A nanobody against a helical site on a Streptomyces ANTAR domain protein

A protein surface that mixes nonpolar side chains with acids and bases poses a double problem: a binder must cover the greasy parts without stranding the charges away from water. The largely helical site in this case was such a surface, on an ANTAR domain-containing protein from an unclassified Streptomyces. Structures and outcomes alike were computed, so every statement about binding here is a prediction and none is a measurement.

The target sequence, possibly one domain of the protein: MQPDACEPQSAPDATEASEAQAALETEIARLRDSMGARAGIDQAVGVILTMGRMTPAEAWDVLREVSMRTDVTVRQVARQLVEYARSGELPRPVRDELERQVMRRGPDGR

The starting nanobody: DVQLQESGGGLVQAGGSLRLSCAASGSLSSFDPVGWWRQAPGKEREFVARIKSDGSTDLADSVKGRFTISIDSAENTLALQMNRLKPEDTAVYYCFAFGINLYWGQGTQVTVSS

Here is the predicted structure of the unmutated complex.
């Protein structure tokens, strides 16, 4: 590996520290958003699991199929499902497709 | 927990009629939609009919014009009127109530003889 131009590094001045802090804060925000999206997806899988008493793999398939057939991203479907669990509200296109997918797979009661 | 119990199934000759009922232990108005699915031997469960919270109904193409779905709010029961029955309508019929929790009944057998 060749190092980039090796210049002596001085202590960062106040401007460089401010820019580094802003860059770090930006990256932390990006990571929190990514973690929140993954947590939302996991929560949505949990919601689906209780509807049809299906396996986690099947619940993931439901989430994916709803996303594909409604042309709504997986993240957005997941956000809507988490809100559905909290408020009972779900946009009609996603609600209709969720119903179809869950009911094809899972009888009630194991 | 809501419990759903179907009744009204049985043996009927082709061309005949049956009325299925589904009694619920909790208010059916809390669900959107409520309705019926069926499963014939060796086949996947298939949609039959549903009522949405706005009162609109949907029926599978195979039963349109022959089946009617309704709710009796006073009795808190869901009904499926099945007319001009055909042998291909033979199946176990399940009522369902869809919400944050999904409930199914135990099923009632409908057999249509030719």
């Amino acid at each position: 590996m060749q190092p980039d131009a090796c210049e002596p590094q001085s202590a960062p001045d106040a401007t460089e520290a401010s820019e580094a802090q802003a860059a770090l804060e930006t990256e932390i925000a990006r990571l929190r958003d990514s973690m929140g999206a993954r947590a939302g997806i996991d929560q949505a899988v949990g919601v689906i699991l209780t509807m049809g008493r299906m396996t986690p793999a099947e619940a993931w398939d439901v989430l994916r199929e709803v996303s594909m057939r409604t042309d709504v991203t997986v993240r957005q479907v997941a956000r809507q499902l988490v809100e559905y669990a909290r408020s009972g509200e779900l946009p009609r296109p996603v609600r209709d497709e969720l119903e179809r997918q869950v009911m094809r797979r899972g009888p009630d009661g194991r | 927990d809501v419990q759903l119990q179907e009744s009204g199934g049985g043996l009927v000759q082709a061309g005949g009629s049956l009325r299925l009922s589904c009694a619920a232990s909790g208010s059916l108005s809390s669900f959107d939609p409520v309705g019926w699915w069926r499963q014939a031997p060796g086949k996947e469960r298939e949609f039959v009919a549903r009522i949405k919270s706005d009162g609109s109904t949907d029926l599978a193409d195979s039963v349109k014009g022959r089946f009617t779905i309704s709710i009796d709010s006073a009795e808190n029961t869901l009904a499926l009127q099945m007319n001009r029955l055909k042998p291909e309508d033979t199946a176990v019929y399940y009522c369902f109530a869809f919400g944050i929790n999904l409930y199914w009944g135990q099923g009632t057998q409908v057999t249509v003889s030719s």

Residues were numbered sequentially along each chain, without an antibody numbering scheme. Every replacement was made in the binder, and each round was compared with the parent, the best design up to that point.

Round 1 changed Gly99 to Arg in CDR3. The starting design had no reliable pose, so the glycine had no assignable contacts. The variant scored below the parent and also lacked a dependable placement, leaving no structural explanation.

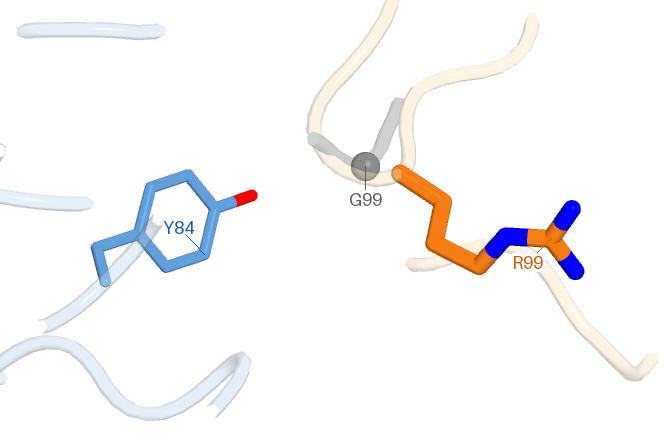
Gly99 to Arg with target Tyr84, the old side chain in gray, the new in orange and target residues in blue, as in all close-ups. Throughout, dashed lines are the polar contacts of just the one model drawn; only those that persist from model to model count as bonds in the text.

Round 2 paired Pro33 to Gly in CDR1 with Phe98 to Tyr in CDR3, neither of which had known partners. The pair came out behind in the prediction. The pose remained uncertain, and the two effects could not be separated.

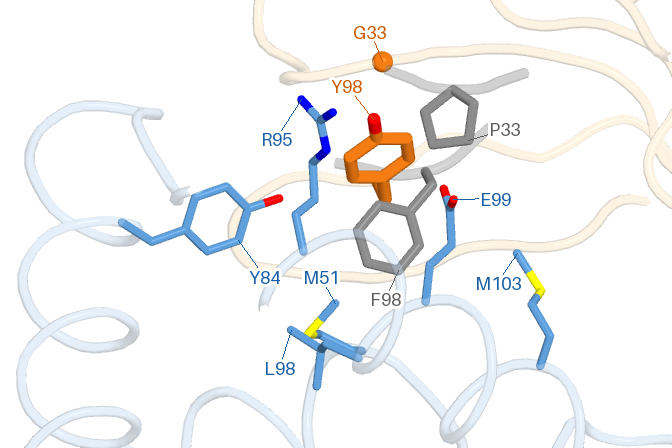
Pro33 to Gly and Phe98 to Tyr, with target Met51, Tyr84, Arg95 and Glu99.

In round 3, Phe98 to Glu exchanged that same unplaced ring for an acid. This was expected to reduce affinity, though again no trustworthy pose showed why.

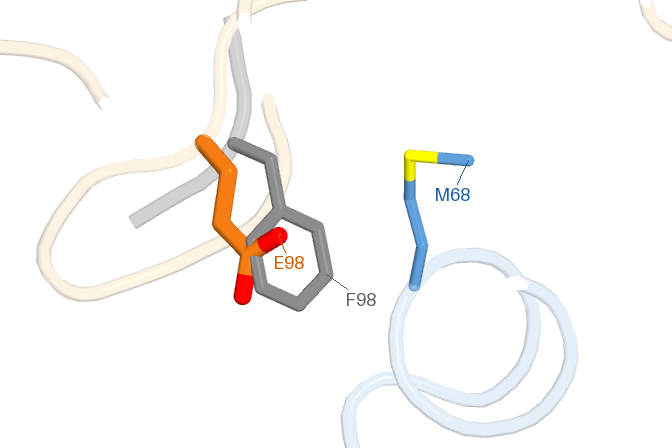
Phe98 to Glu with target Met68, the old binder laid onto the new pose.

Round 4 changed Arg50 to Trp in CDR2, where the arginine's partners were likewise undefined. The design scored below the parent and still found no settled position on the target.

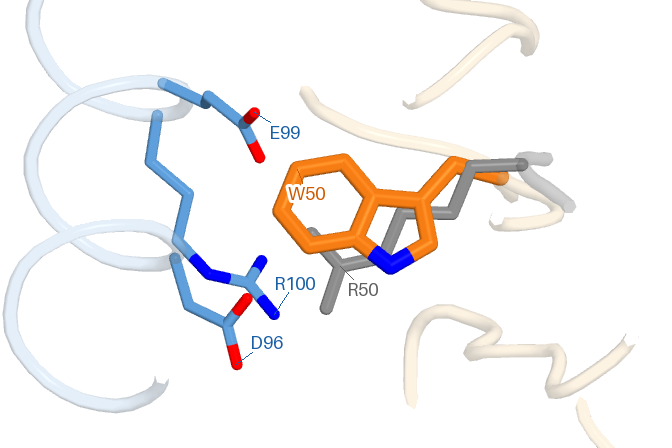
Arg50 to Trp, with target Asp96, Glu99 and Arg100.

Round 5 took Asn101 to Leu in CDR3, removing a polar amide with no established contacts. The replacement was expected to enhance affinity greatly, and it became part of the parent. A credible pose now appeared, with Leu101 resting against target Thr50. Leucine can cover a threonine methyl group without burying an amide that needs hydrogen bonds, which may have helped seat the loop.

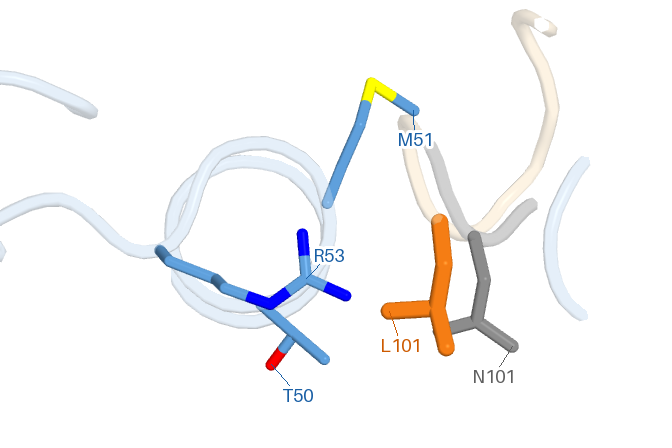
Asn101 to Leu, with target Thr50, Met51 and Arg53.

Round 6 changed the neighboring Leu102 to Trp. The leucine had packed against target Met51 and Met103, while its backbone hydrogen-bonded to the Met51 backbone and to target Arg53. The variant came out behind in the prediction. Tryptophan reached target Ile48, Met51, Gly52, Leu98, Val102 and Met103, but both hydrogen bonds disappeared, as did the contact of binder Leu101 with target Thr50. The large ring apparently gained its packing by displacing the loop.

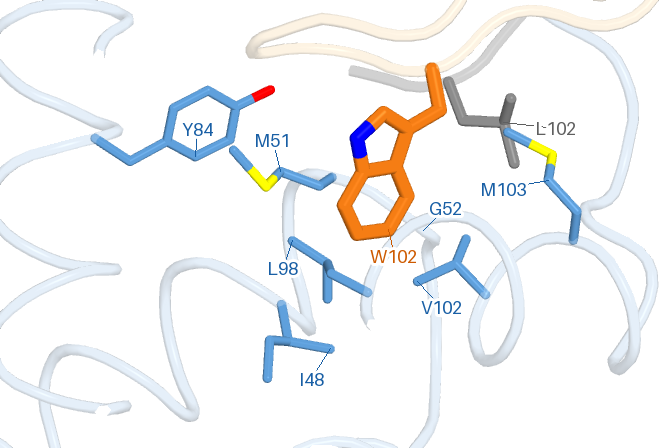
Leu102 to Trp, with target Ile48, Met51, Gly52, Leu98, Val102 and Met103.

In round 7 the replacement was Arg50 to Lys. Now that it could be placed, the arginine formed salt bridges with target Asp96 and Glu99 and lay against the latter. Lysine scored above the parent and was carried forward. It kept the bridge and packing with Glu99 but gave up Asp96. The contacts did not explain the gain, although a slimmer cation may have fitted more easily.

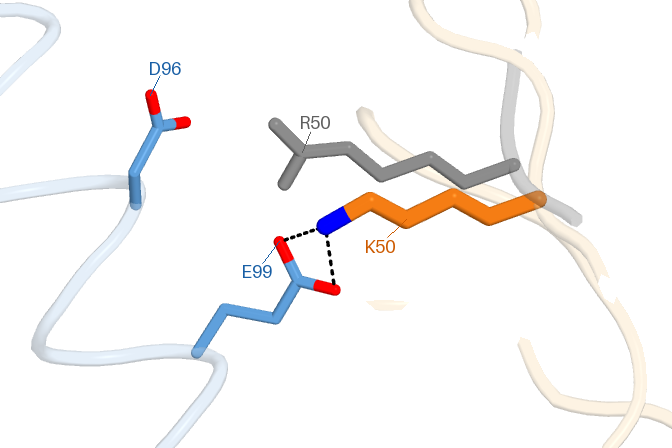
Arg50 to Lys, with target Asp96 and Glu99.

Round 8 tested Phe98 to Tyr alone. In this parent the phenyl ring sat among target Met51, Leu98, Val102 and the side chain of Glu99. The added hydroxyl was expected to reduce affinity sharply, and the design lost its reliable pose. A mostly nonpolar patch probably had neither room nor a partner for a polar group, a reading consistent with the earlier glutamate.

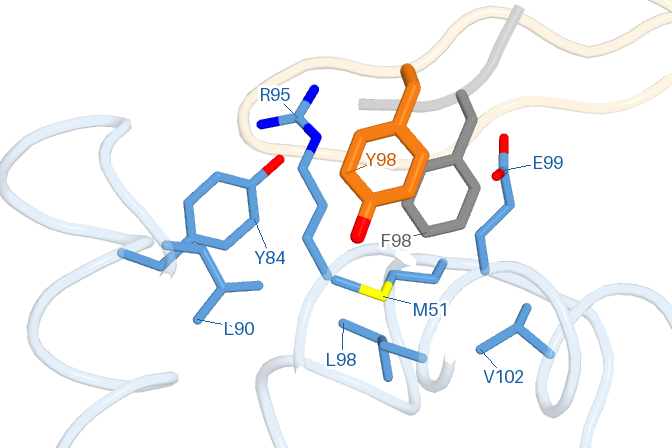
Phe98 to Tyr, with target Met51, Leu98, Glu99 and Val102.

Round 9 repeated Leu102 to Trp in the parent containing Lys50. Leucine still touched target Met51 and Met103 and made its backbone bonds to Met51 and Arg53. This time the variant scored far below the parent. No convincing pose survived, again suggesting too much bulk.

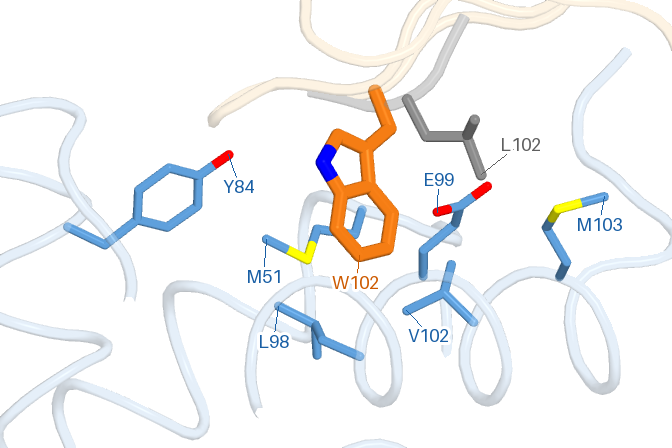
Leu102 to Trp, with target Met51, Leu98, Val102 and Met103.

Round 10 changed Pro33 to Ile, at a CDR1 position that leaned on target Glu99. It came out far behind in the prediction. Isoleucine kept that contact, but binder Asp32 lost its salt bridge to target Arg92 and its backbone bond to target Arg95, and binder Leu102 lost its bond to target Arg53. The larger, branched side chain probably shifted the binder away from these partners.

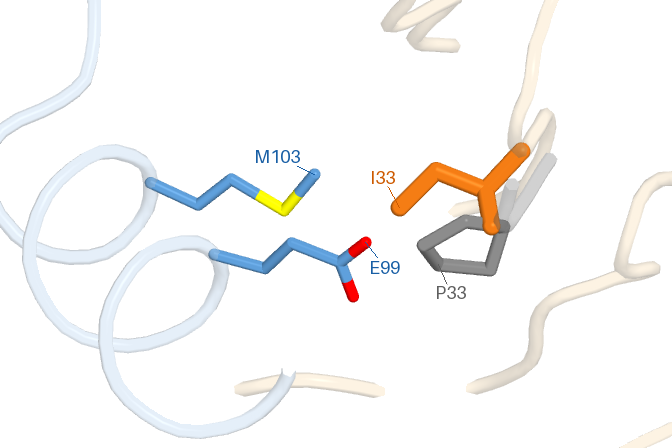
Pro33 to Ile, with target Glu99 and Met103.

Round 11 brought Ser53 to Lys in CDR2, where serine only grazed target Arg92. The design scored level with the parent and was not retained. Lysine made no lasting contact and presumably pointed into solvent.

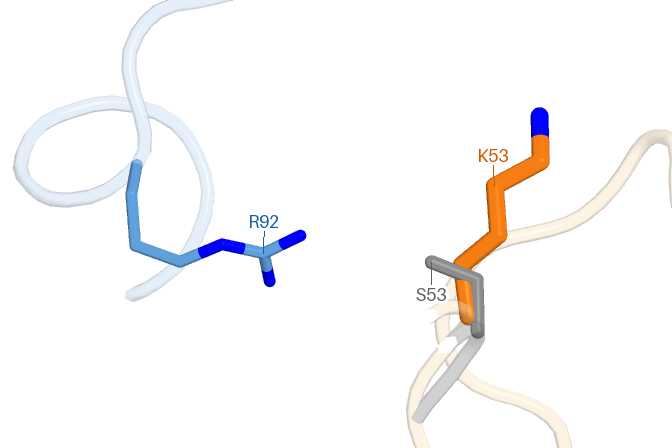
Ser53 to Lys, with target Arg92.

Round 12 changed Gly99 to Ser, at a position whose backbone hydrogen-bonded to target Tyr84. A large reduction in affinity was expected. The bond persisted and binder Asp1 gained a salt bridge to target Arg53, but binder Phe98 slipped off target Leu98 and Val102, and binder Asp32 stopped packing against target Arg95. Since arginine had also fared poorly here, the loop may have needed glycine's small size or backbone freedom.

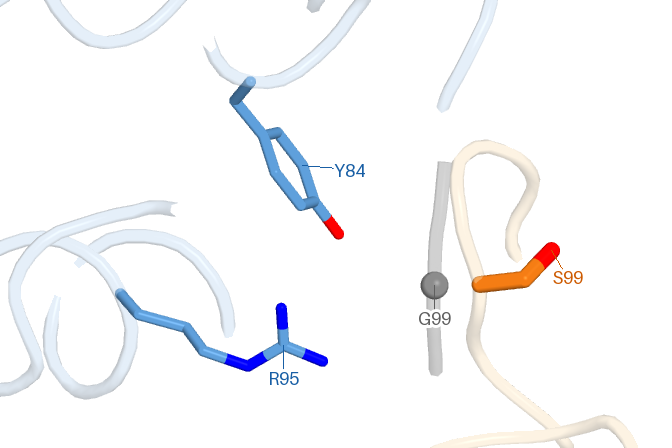
Gly99 to Ser, with target Tyr84 and Arg95.

In round 13, Leu102 to Phe put a smaller aromatic ring at the position that touched target Met51 and Met103 and bonded to Met51 and Arg53. It scored far below the parent. Phenylalanine kept the Met51 contacts and Met103 packing and reached target Glu99 and Val102, while binder Trp37, Phe96 and Trp104 added packing elsewhere. However, the Arg53 bond vanished, binder Phe98 left target Val102, and binder Asp32 lost its salt bridge to target Arg95. The new ring seemed to crowd the patch that Phe98 already filled.

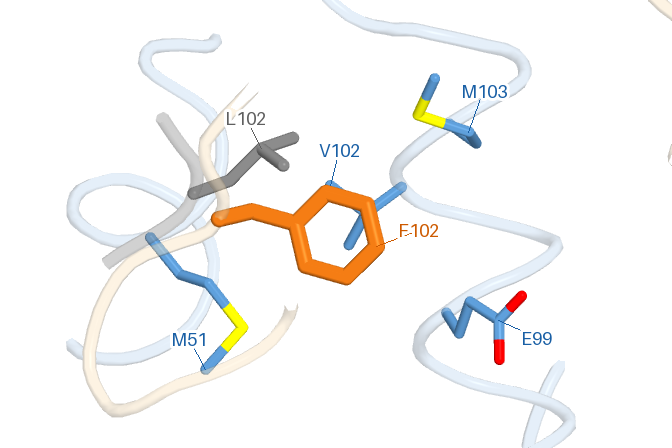
Leu102 to Phe, with target Met51, Glu99, Val102 and Met103.

Round 14 made Ser53 to Gly, removing the side chain that brushed target Arg92. Predicted affinity was essentially unchanged, and the parent stood. Glycine had no persistent contact either, so this position seemed to contribute little.

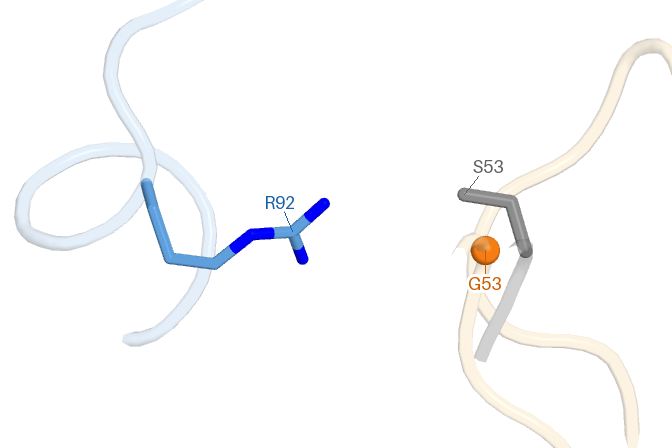
Ser53 to Gly, with target Arg92.

Round 15 combined Ile100 to Leu with Leu102 to Ala. Isoleucine had packed against target Tyr84 and Ala85, with a backbone bond to Tyr84, and leucine had held its contacts with target Met51, Arg53 and Met103. The pair came out ahead in the prediction, and both replacements entered the parent. Each new residue preserved its predecessor's contacts. Binder Lys52 gained a salt bridge to target Asp96 and binder Trp104 reached target Gly106, while binder Gly99 lost its bond to Tyr84. The loop may have settled more closely, but neither replacement could be credited alone. Alanine was at least enough to hold the contacts of position 102.

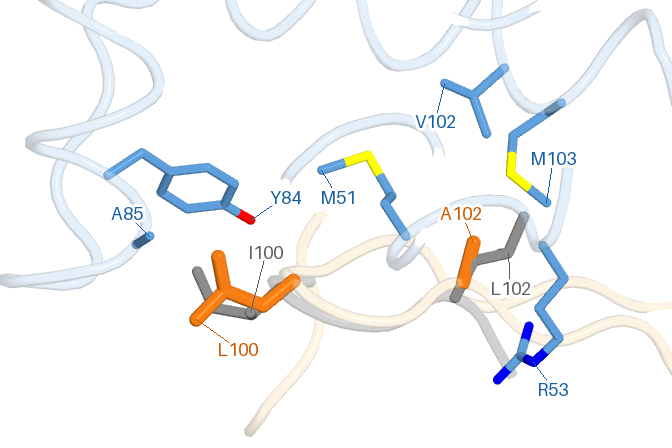
Ile100 to Leu and Leu102 to Ala, with target Met51, Arg53, Tyr84, Ala85 and Met103.

Round 16 joined Lys52 to Arg in CDR2 with Leu101 to Asn. The lysine bridged to target Asp96 while lying near the like charge of target Arg92, and the leucine covered target Thr50. Together the replacements were expected to reduce affinity. Arginine reproduced the lysine's contacts, whereas asparagine only skimmed target Thr50 and Met51, and binder Ala102 lost its bond to target Arg53. These losses suggested position 101 as the cause.

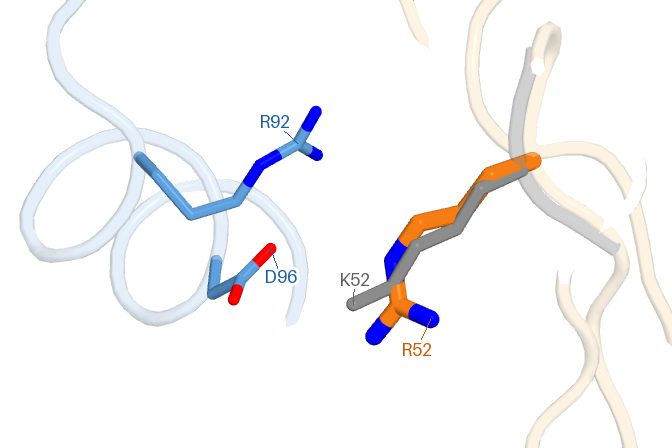
Lys52 to Arg and Leu101 to Asn, with target Arg92 and Asp96.

Round 17 isolated Lys52 to Arg, at the same spot between target Asp96 and Arg92. It scored about even with the parent, which kept its lysine. Both the salt bridge and the nearby like charge remained. Either cation apparently served, strengthening the inference that asparagine had caused the previous decline.

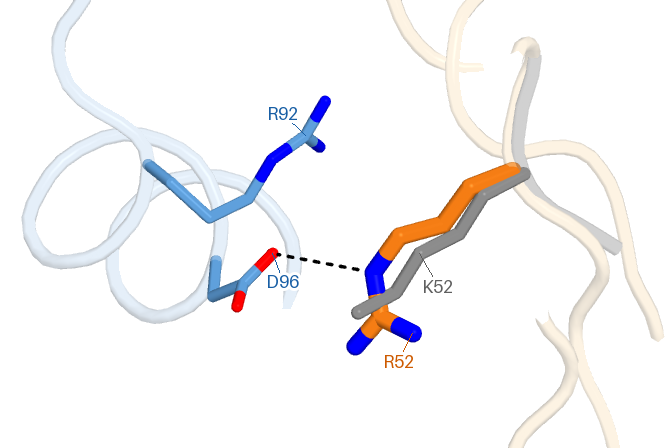
Lys52 to Arg, with target Arg92 and Asp96.

Round 18 coupled Leu101 to Phe with Tyr103 to Gly in CDR3. Leucine lay against target Thr50, and tyrosine made only glancing contact with target Arg53 and Met103. The variant fell far behind in the prediction. Phe101 still packed on Thr50, and both it and binder Ala102 gained backbone bonds to that residue, while Gly103 held no steady contact. Binder Trp37 moved from target Arg104 to Pro107, binder Arg45 bridged to target Asp108, and binder Lys52 left target Asp96 and Arg92. The binder seemed to have shifted, whether through the larger ring, a loop loosened by glycine, or both.

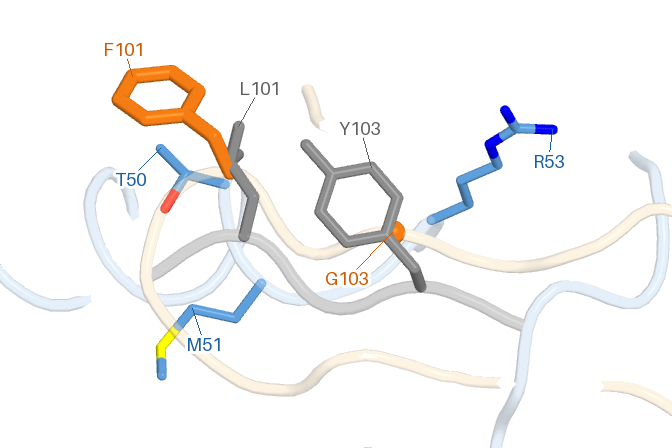
Leu101 to Phe and Tyr103 to Gly, with target Thr50, Met51 and Arg53.

Round 19 changed Pro33 to Ser, where proline still rested on target Glu99. No clear change in affinity was expected, and proline stayed. Serine hydrogen-bonded to Glu99, binder Asp32 gained contacts with target Tyr84, and binder Trp37 reached target Arg100. In exchange, the salt bridges from Asp32 to target Arg92 and from binder Lys52 to target Asp96 were lost, along with the packing of binder Phe98 on target Val102. Gains and losses appeared to cancel.

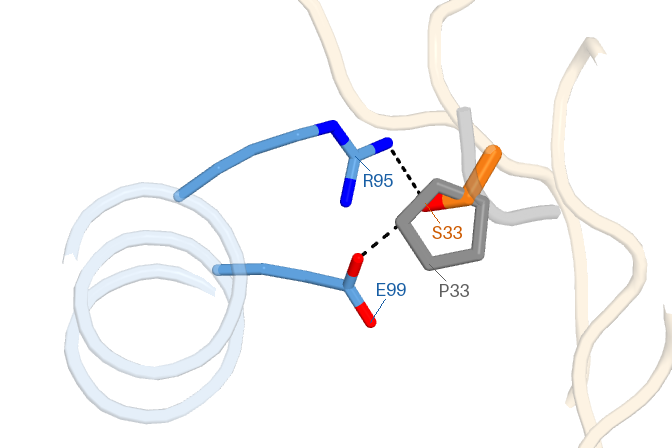
Pro33 to Ser, with target Arg95 and Glu99.

The best design overall came from round 15 and carried Arg50 to Lys, Ile100 to Leu, Asn101 to Leu and Leu102 to Ala. It scored far above the start and had a confidently predicted interface.

Its sequence: DVQLQESGGGLVQAGGSLRLSCAASGSLSSFDPVGWWRQAPGKEREFVAKIKSDGSTDLADSVKGRFTISIDSAENTLALQMNRLKPEDTAVYYCFAFGLLAYWGQGTQVTVSS

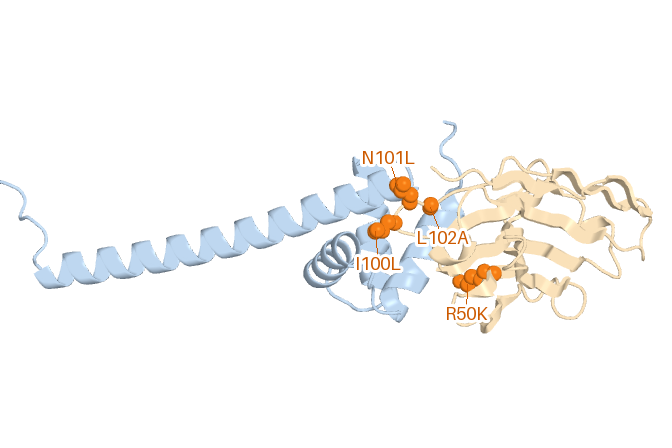
The final complex, with the target in pale blue, the binder in pale orange and the side chains that differ from the start as orange spheres.

The predictions favored a compact, nonpolar CDR3 at the center of this site. Binder Phe98 covered target Met51, Leu98, Glu99, Val102 and Met103, with glycine beside it at 99. Leu100 lay on target Tyr84 and Ala85, Leu101 covered target Thr50, and a small aliphatic residue at 102 allowed backbone bonds to target Met51 and Arg53. Binder Trp37, Phe96 and Trp104 added packing around target Met103, although they were never varied.

Around that core, the modelled interface used complementary charges: lysine at binder position 50 for target Glu99, lysine or arginine at 52 for target Asp96, and the unvaried Asp32 for target Arg92 and Arg95. Binder position 33 accepted proline or serine, and 53 was indifferent to the residues tried. The predictions disfavored polar groups at binder positions 98 and 101, side chains at 99, aromatic rings at 102 and branched bulk at 33. Added contacts were generally no advantage when they displaced those already in place.